The target is a DUF6265 domain-containing protein from Colwellia.

Target sequence: MLKLIGKAVITAWLLTSANVYAASCASLADLDWLLGHWQTHNQQPATKEHWTKLSEDTFAGTGVTSNKHESLRLLAMSGELFYLAKVAHNPMPIAFKLNQCQQTSQGQSFSFENPAHDFPHTIKYQLHNDNSVTITVSGKSEKAFTIQLYRVKNSAINN

Starting minibinder sequence: MEEAEELKKKILGRIEEVLSEGNLGPSIGSDYINLYALISKAKDPESFEELAFIFEEYIEDTKDKEFKKFLKKVVKVIKEFLE

Predicted starting complex, target first:
């Protein structure tokens, strides 16, 4: 009888979750909406972000929360997109790689992950239909916290 | 072998030498590990050019003299490769 029945199976059913992804799910240009000035409203601690375009491959950002300064970068490198977060006076950033993006009727989201880092492990920027932004910062096992940012009027012309 | 891969191996090898000495505090050890991770992601000369540009900003901001000196060497080696 057929002992080979299991062999033929091959397997095919391993792959029902089509996650996939092309690896590069968004280009840096898909984040052009981030350029400009952003701030919290009535949320503590107060946070501000400012993003400028340095090149087609790099956005430079700054984040300020309660006088703590971070240097931020979005960097397109080798076909991938990276979010670099560096606390002032630390010599190196922590790099988070874009591993998921979504575009839905409710807005766009971009999720950056560092699998070796415990907290933060994931940083997600979500643009909503009202043009506000939610940043979600989460750990591998901890619950996330969020920062709700609103564009500052006339920020695109920051001088 | 491609020249960009030789550059990468050279830089990563120097970082591995520093890490293998085992005398770094946890903060400075993390800086070398983060540098290693970032260099590891570069796959072409254009990526190294972008990293050198970014590293010049970090050199100006860091307070650690030995890491600043090391990062200056990394930038120098990248720039010499790109010339």
């Amino acid at each position: 009888m057929l002992k080979l029945i299991g062999k033929a199976v091959i397997t095919a059913w391993l792959l029902t979750s089509a996650n996939v992804y092309a690896a590069s799910c968004a280009s840096l240009a898909d984040l052009d909406w981030l350029l400009g000035h952003w701030q919290t409203h009535n949320q503590q601690p107060a946070t501000k972000e400012h993003w400028t375009k340095l090149s087609e491959d790099t956005f430079a950002g700054t984040g300020v929360t309660s006088n703590k300064h971070e240097s931020l970068r979005l960097l397109a490198m080798s076909g991938e997109l990276f979010y670099l977060a560096k606390v002032a006076h630390n010599p190196m950033p922590i790099a988070f790689k874009l591993n998921q993006c979504q575009q839905t009727s409710q807005g766009q989201s971009f999720s950056f992950e560092n699998p070796a880092h415990d907290f933060p492990h994931t940083i997600k920027y979500q643009l909503h239909n009202d043009n506000s932004v939610t940043i979600t910062v989460s750990g591998k096992s901890e619950k996330a916290f969020t920062i709700q940012l609103y564009r500052v009027k006339n920020s695109a012309i920051n001088n | 072998m491609e020249e960009a891969e030789e550059l990468k191996k050279k830089i990563l090898g120097r970082i591995e030498e520093v890490l293998s000495e085992g005398n770094l505090g946890p903060s400075i050890g993390s800086d070398y590990i983060n540098l290693y991770a970032l260099i590891s992601k570069a796959k072409d000369p254009e990526s190294f050019e972008e990293l050198a540009f970014i590293f010049e900003e970090y050199i100006e901001d860091t307070k650690d003299k030995e890491f600043k000196k090391f990062l200056k060497k990394v930038v120098k080696v990248i720039k010499e490769f790109l010339e």

All structures and outcomes here are computed predictions, untested by experiment.

## Variant 1: D61K

Binder D61, on helix 3, forms a salt bridge with target K86 and hydrogen bonds with target H89. Changing it to lysine is expected to hurt badly. The binder no longer has a reliable placement, probably because a positive charge now faces K86 where a complementary acid sat.

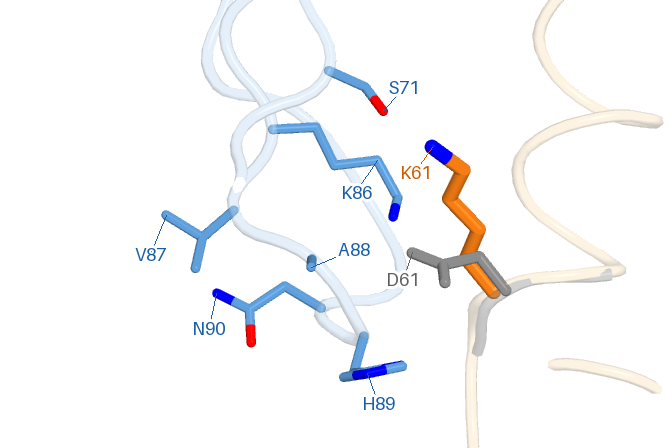
D61K overlaid on the parent's pose, with the old side chain gray, the new one orange, and target residues including K86 and H89 blue. In every panel, a dashed line is a polar contact in that particular model; the text goes by what most predictions agree on, which may be fewer bonds.

## Variant 2: K43D, I54N, F67W

Binder loop residue K43 touches target S78 and hydrogen bonds to it through the backbone. I54 on helix 3 rests on target L75, and F67 on helix 4 covers target P91 and M92. Predicted binding is much weaker, with no dependable pose. Making one hydrophobic contact polar and enlarging another could both spoil the fit, but the three effects cannot be separated.

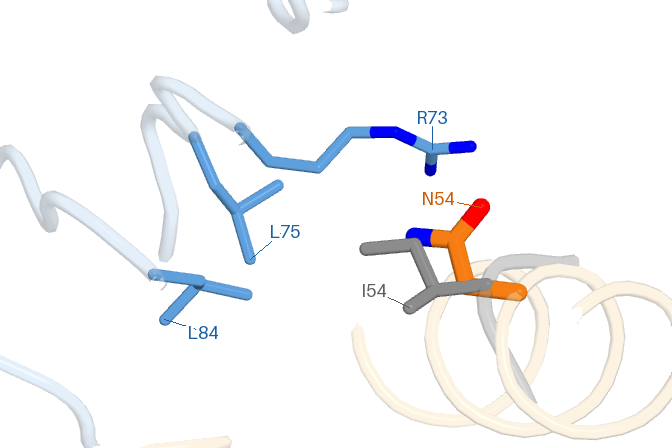
I54N overlaid on the parent's pose, near target R73, L75 and L84.

## Variant 3: E50R, D61L

On binder helix 3, E50 hydrogen bonds to target T58 and touches L75, close to the like charge of target D57. D61 pairs with target K86. The variant is predicted to bind far worse, and its position is uncertain. Arginine might suit D57, but losing the acid at 61 could alone account for the drop, as variant 1 suggests.

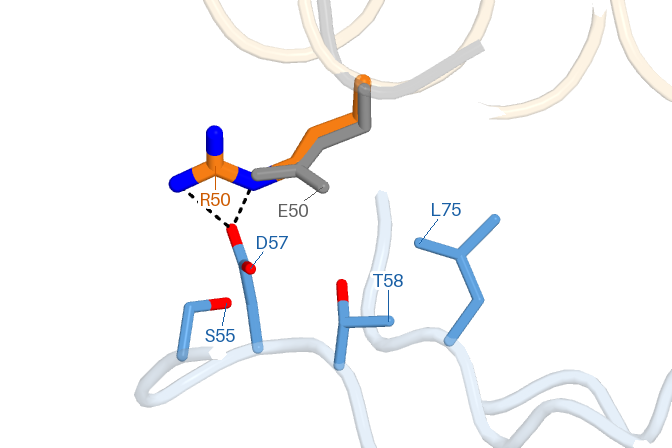
E50R beside target D57, T58 and L75.

## Variant 4: F53W, F55Y, K63I

Binder F53 grazes target L54 and R73, its helix 3 neighbour F55 grazes target M92, and loop residue K63 lies against target H89. The modelled interaction gets much weaker. No clear binding arrangement remains to explain why, though the larger rings may crowd their surroundings.

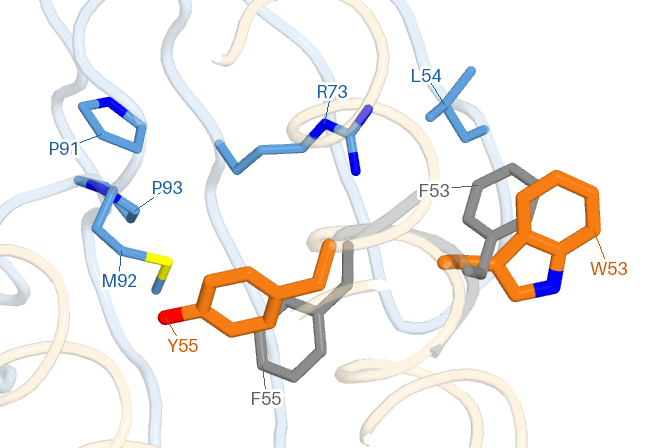
F53W and F55Y overlaid on the parent's pose, near target L54, R73 and M92.

## Variant 5: K41F

Binder K41, on helix 2, lies against target F82. Phenylalanine here is predicted to be helpful. It keeps the same partner, and an aromatic ring probably matches F82 better than a flexible, charged side chain does. K41F is carried forward in the new parent.

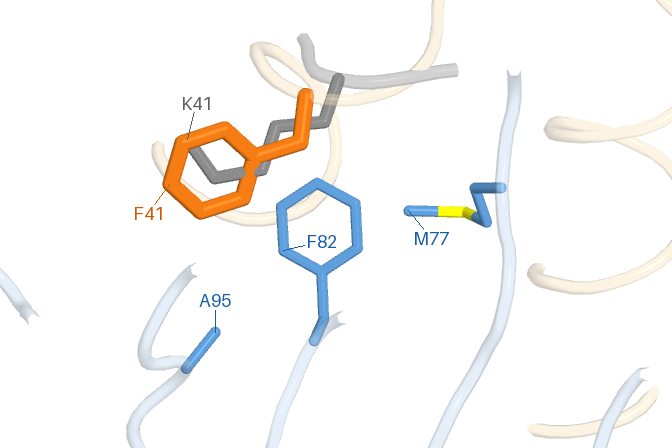
K41F with target M77, F82 and A95.

## Variant 6: N34K

Binder N34, also on helix 2, contacts target P93. With lysine in its place, predicted binding is far weaker than the parent's. The variant has no trustworthy pose, so contacts offer no explanation. The extra length or charge may be awkward in this parent.

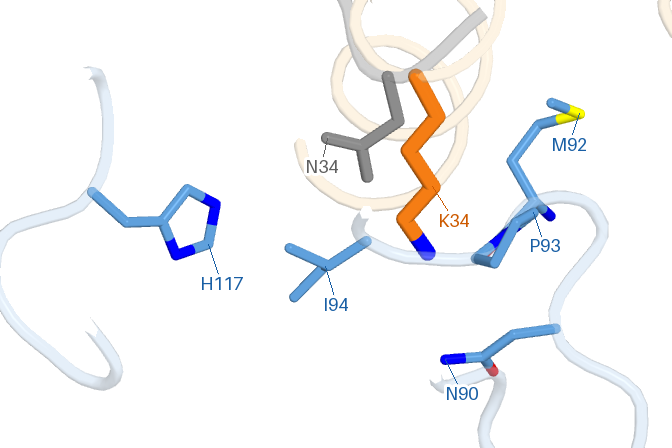
N34K overlaid on the parent's pose, near target M92, P93 and I94.

## Variant 7: D31E, L35K, F55I

Binder helix 2 residues D31 and L35 sit on target P91 and M92 respectively, and binder F55 brushes M92. Together the mutations are expected to hurt greatly. The binder finds no settled position. A charge against the nonpolar M92 is a plausible cause, although L35K is not tested alone.

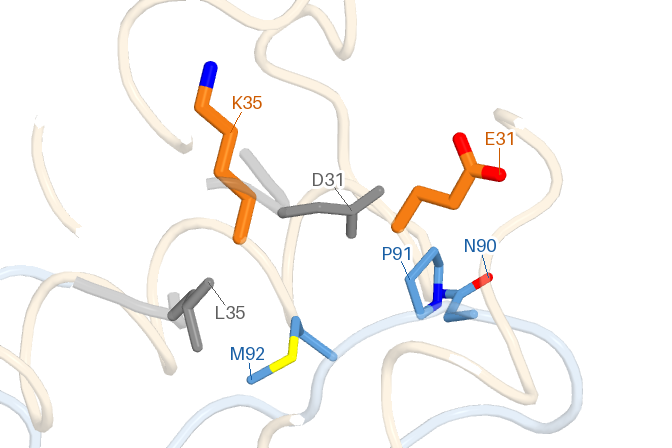
D31E and L35K overlaid on the parent's pose, beside target N90, P91 and M92.

## Variant 8: G13S, I54L, T62A

Binder G13, on helix 1, has no stable target contact. I54 lies against target R73 and L75, and loop residue T62 against target P91. The combination is predicted to be harmless but no better, so the parent stays.

Binder L54 keeps R73, A62 only skims P91, and D61 loses its hydrogen bonds to target H89. New packing of binder F55 on target M92 and D61 on target K86 may compensate.

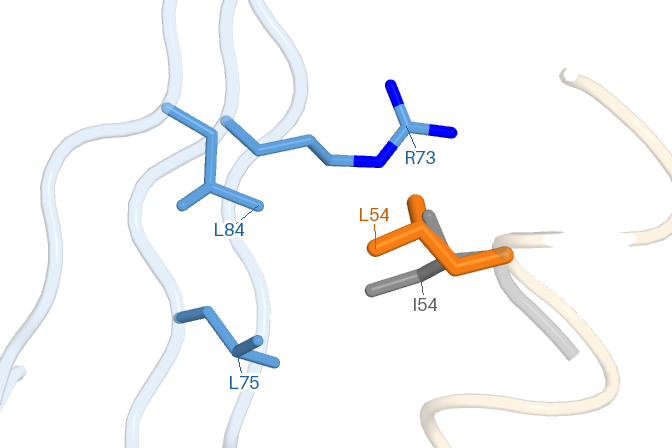
I54L with target R73, L75 and L84.

## Variant 9: N34P, S47A, I54L

Binder N34 touches target P93, and I54 touches target R73 and L75. S47, on helix 3, rests on target M77 and hydrogen bonds to S78. This variant is predicted to bind much worse.

P34 shifts to target M92, A47 keeps M77 without the S78 bond, and binder L54 keeps R73. The bonds from D61 to target H89 disappear, but variant 8 tolerates both that loss and I54L. Likelier causes are proline distorting helix 2 and the missing serine hydroxyl.

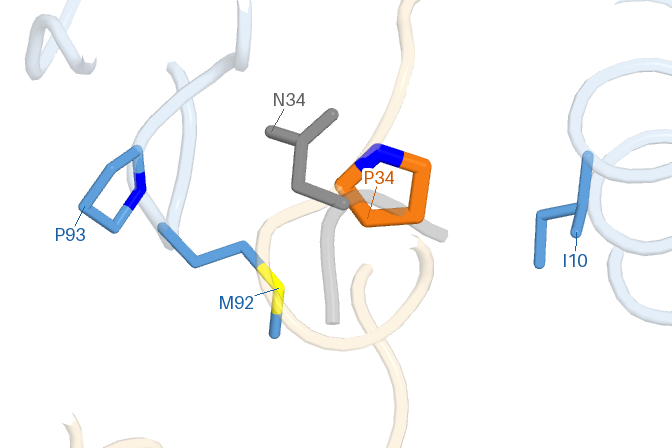
N34P near target M92 and P93, with the parent overlaid on the variant's pose.

## Variant 10: F53E, I54L, T62V

In the parent, F53 grazes target R73, I54 meets target R73 and L75, and T62 meets target P91. The modelled interaction becomes far weaker.

E53 has no lasting contact, binder L54 only brushes target R73 and L84, and V62 stays on P91. Although F55 gains target M92, the hydrogen bonds from S47 to target S78 and from D61 to target H89 are lost. Reduced hydrophobic contact midway along helix 3 may loosen both its ends.

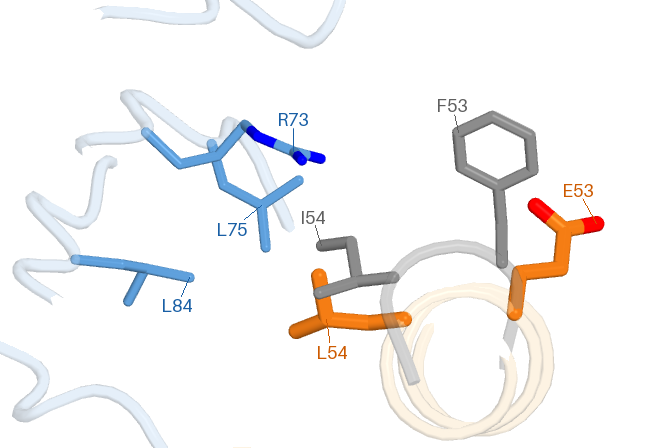
I54L and F53E with target R73, L75 and L84.

## Variant 11: E50A, F67L

Binder E50 bonds to target T58 beside the acidic D57, while binder F67 covers target P91 and M92. Shrinking both is predicted to be very harmful.

A50 scarcely reaches target L75, L67 scarcely reaches P91 and M92, and D61 loses its bonds to target H89. New contacts from binder F53 to target L54 and binder L71 to M92 do not make up the difference. The smaller side chains probably leave the interface underfilled.

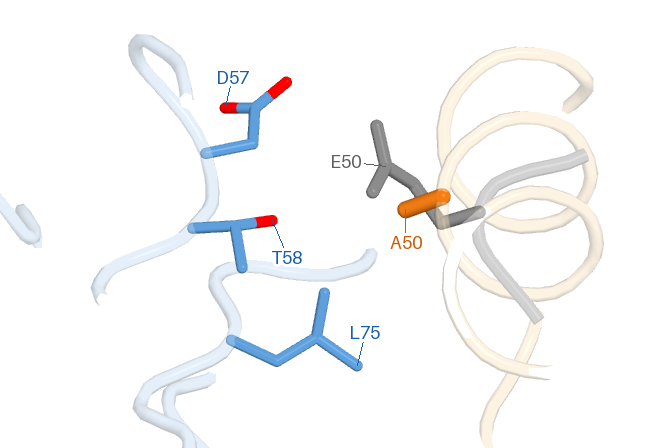
E50A beside target D57, T58 and L75.

## Variant 12: E5K, I33D, E50I

Binder E5 on helix 1 and I33 on helix 2 make no steady target contact. E50 has its bond to target T58 and its unfavourable neighbour, target D57. Predicted binding is stronger, and all three mutations enter the parent.

I50 nestles against target D57, L75 and M77, while binder Y58 loses target M92. Removing charge repulsion and adding hydrophobic packing plausibly outweighs the lost hydrogen bond, though the other two mutations may contribute.

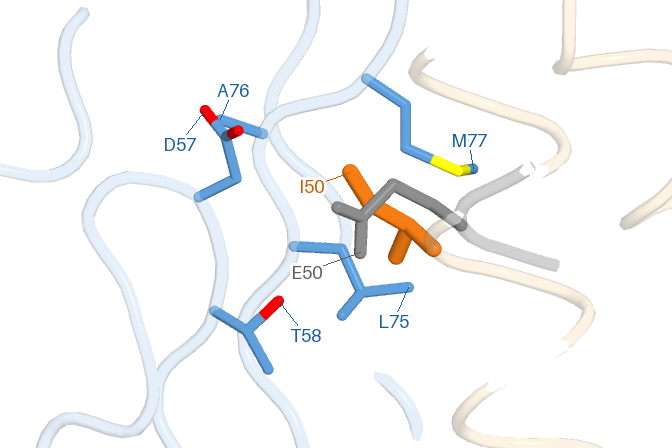
E50I with target D57, T58, L75 and M77.

## Variant 13: A4V, N34K

Binder A4, on helix 1, has no regular target partner, and N34 now only brushes target M92, P93, I94 and H117. The pair is expected to help, and both are carried forward.

K34 lies against M92, presumably through its hydrocarbon stem. The contrast with variant 6 suggests that context matters. The newly acquired binder D33 might offset the lysine's charge, but A4V or the other inherited mutations could also be responsible.

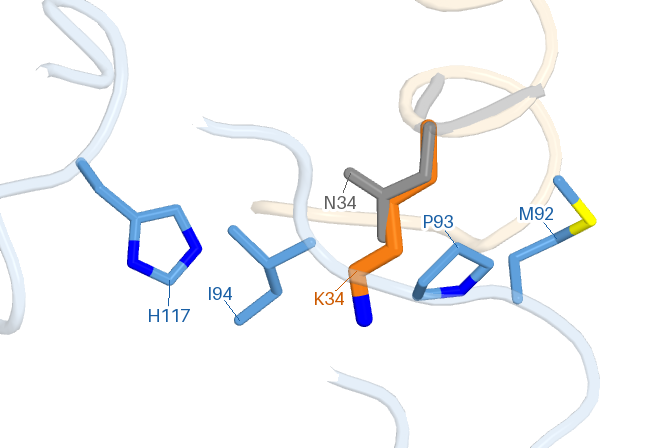
N34K with target M92, P93, I94 and H117.

## Variant 14: I54V, D64N

In this parent, I54 lightly touches target L75 and L84, and loop residue D64 rests on target P91. Predicted binding is essentially unchanged, and neither mutation is kept. V54 settles on L75 and binder E57 gains a hydrogen bond to target S71, while N64 only grazes P91. These small shifts may cancel.

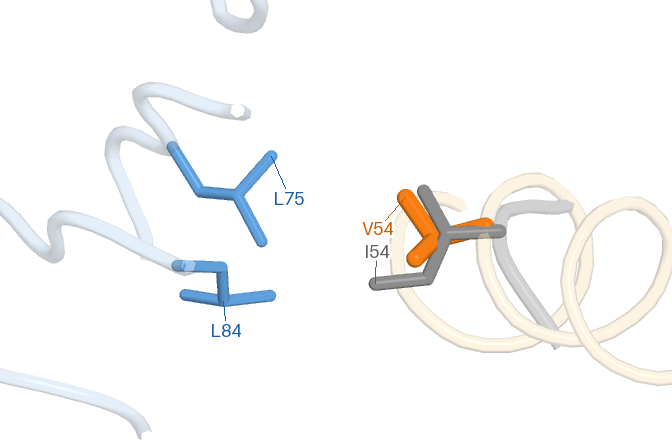
I54V beside target L75 and L84.

## Variant 15: L35Q, D44A

Binder L35 sits on target M92, and loop residue D44 just reaches target S78. The modelled interaction gets much weaker, leaving no reliable pose. As in variant 7, a polar replacement for L35 may suit M92 poorly, although D44A could also disturb its loop.

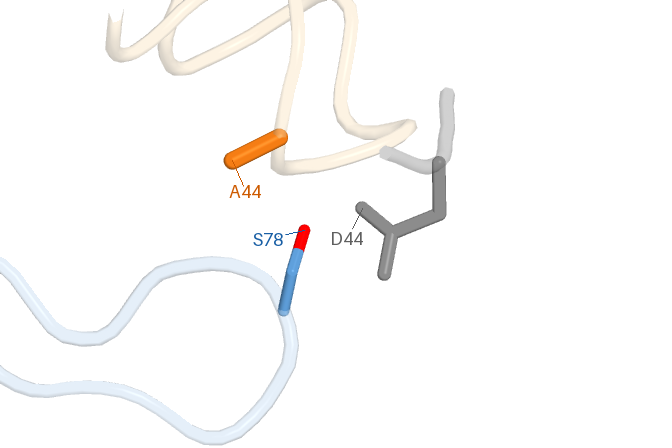
D44A overlaid on the parent's pose, near target S78.

## Variant 16: T62V

Binder T62 contacts target P91, and valine swaps its hydroxyl for a methyl group. The mutation is predicted to be neutral and is not retained. V62 keeps P91, probably because its shape is similar. Binder D61 gains packing on target K86 but loses its backbone-mediated bonds with H89, and I50 loses target M77.

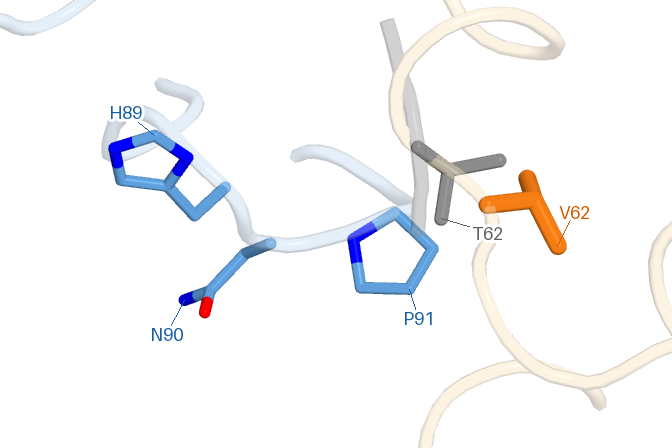
T62V with target H89, N90 and P91.

## Variant 17: E57W

Binder E57, on helix 3, forms a salt bridge with target R73. With tryptophan there, the binder is predicted to bind far worse. The ring lies against target S71 and R73, and binder D64 loses target P91. Added bulk apparently cannot replace the charge pair.

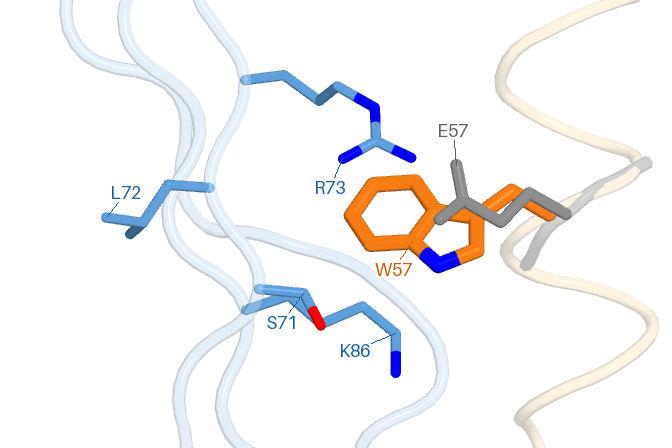
E57W near target S71 and R73, with the parent overlaid on the variant's pose.

## Variant 18: F41M, I54R

Binder F41 rests on target F82, and I54 skims target L75 and L84. These mutations are expected to hurt severely, and no convincing pose emerges. Arginine would bring a positive charge near those leucines and target R73, while methionine gives up the aromatic pairing. Either could explain the result.

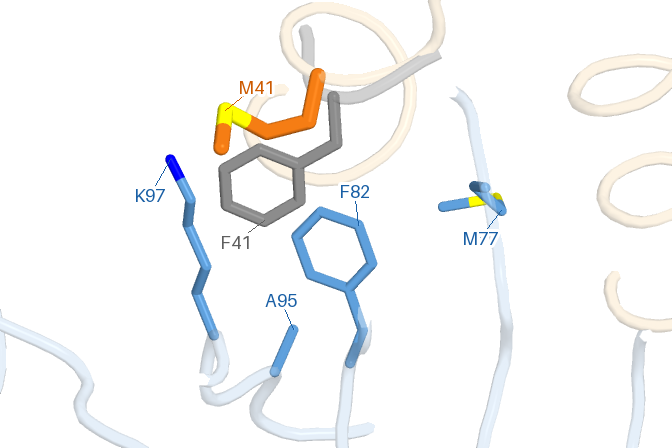
F41M overlaid on the parent's pose, near target M77, F82 and A95.

## The resulting design

Variant 13 is the best overall and is predicted to bind far better than the starting design. It carries A4V, E5K, I33D, N34K, K41F and E50I.

Final sequence: MEEVKELKKKILGRIEEVLSEGNLGPSIGSDYDKLYALISFAKDPESFEILAFIFEEYIEDTKDKEFKKFLKKVVKVIKEFLE

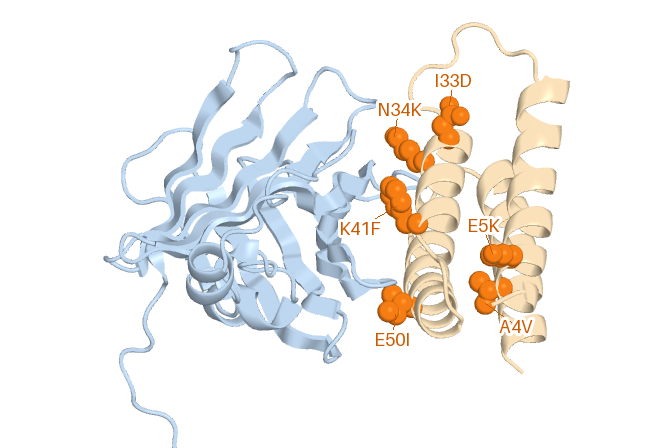
The whole final complex, with the target pale blue, the binder pale orange, and side chains that differ from the start as orange spheres.

## What the target wants

The predictions favor hydrophobic contacts along the target's strands: an aromatic ring at binder position 41 against target F82, and I50 and L51 against target M77, with I50 also reaching L75. Position 54 appears to accept isoleucine, leucine or valine. Target P91, M92 and P93 are covered by binder L35, L38, Y58 and F67, where large, mostly nonpolar side chains seem worth keeping.

They also favor two binder acids, E57 facing target R73 and D61 facing target K86. Replacing either alone sharply weakens predicted binding. Binder S47 supplies hydrogen bonds to target S78, and position 62 tolerates threonine or valine.

The clearest thing to avoid is losing either salt bridge. Combined mutations also argue, less directly, against polar residues at binder positions 35 and 54, proline at 34, and replacing F53 or F67. Lysine at 34 is favored in only one of the two backgrounds tried, so it needs reassessing whenever the rest of the binder changes.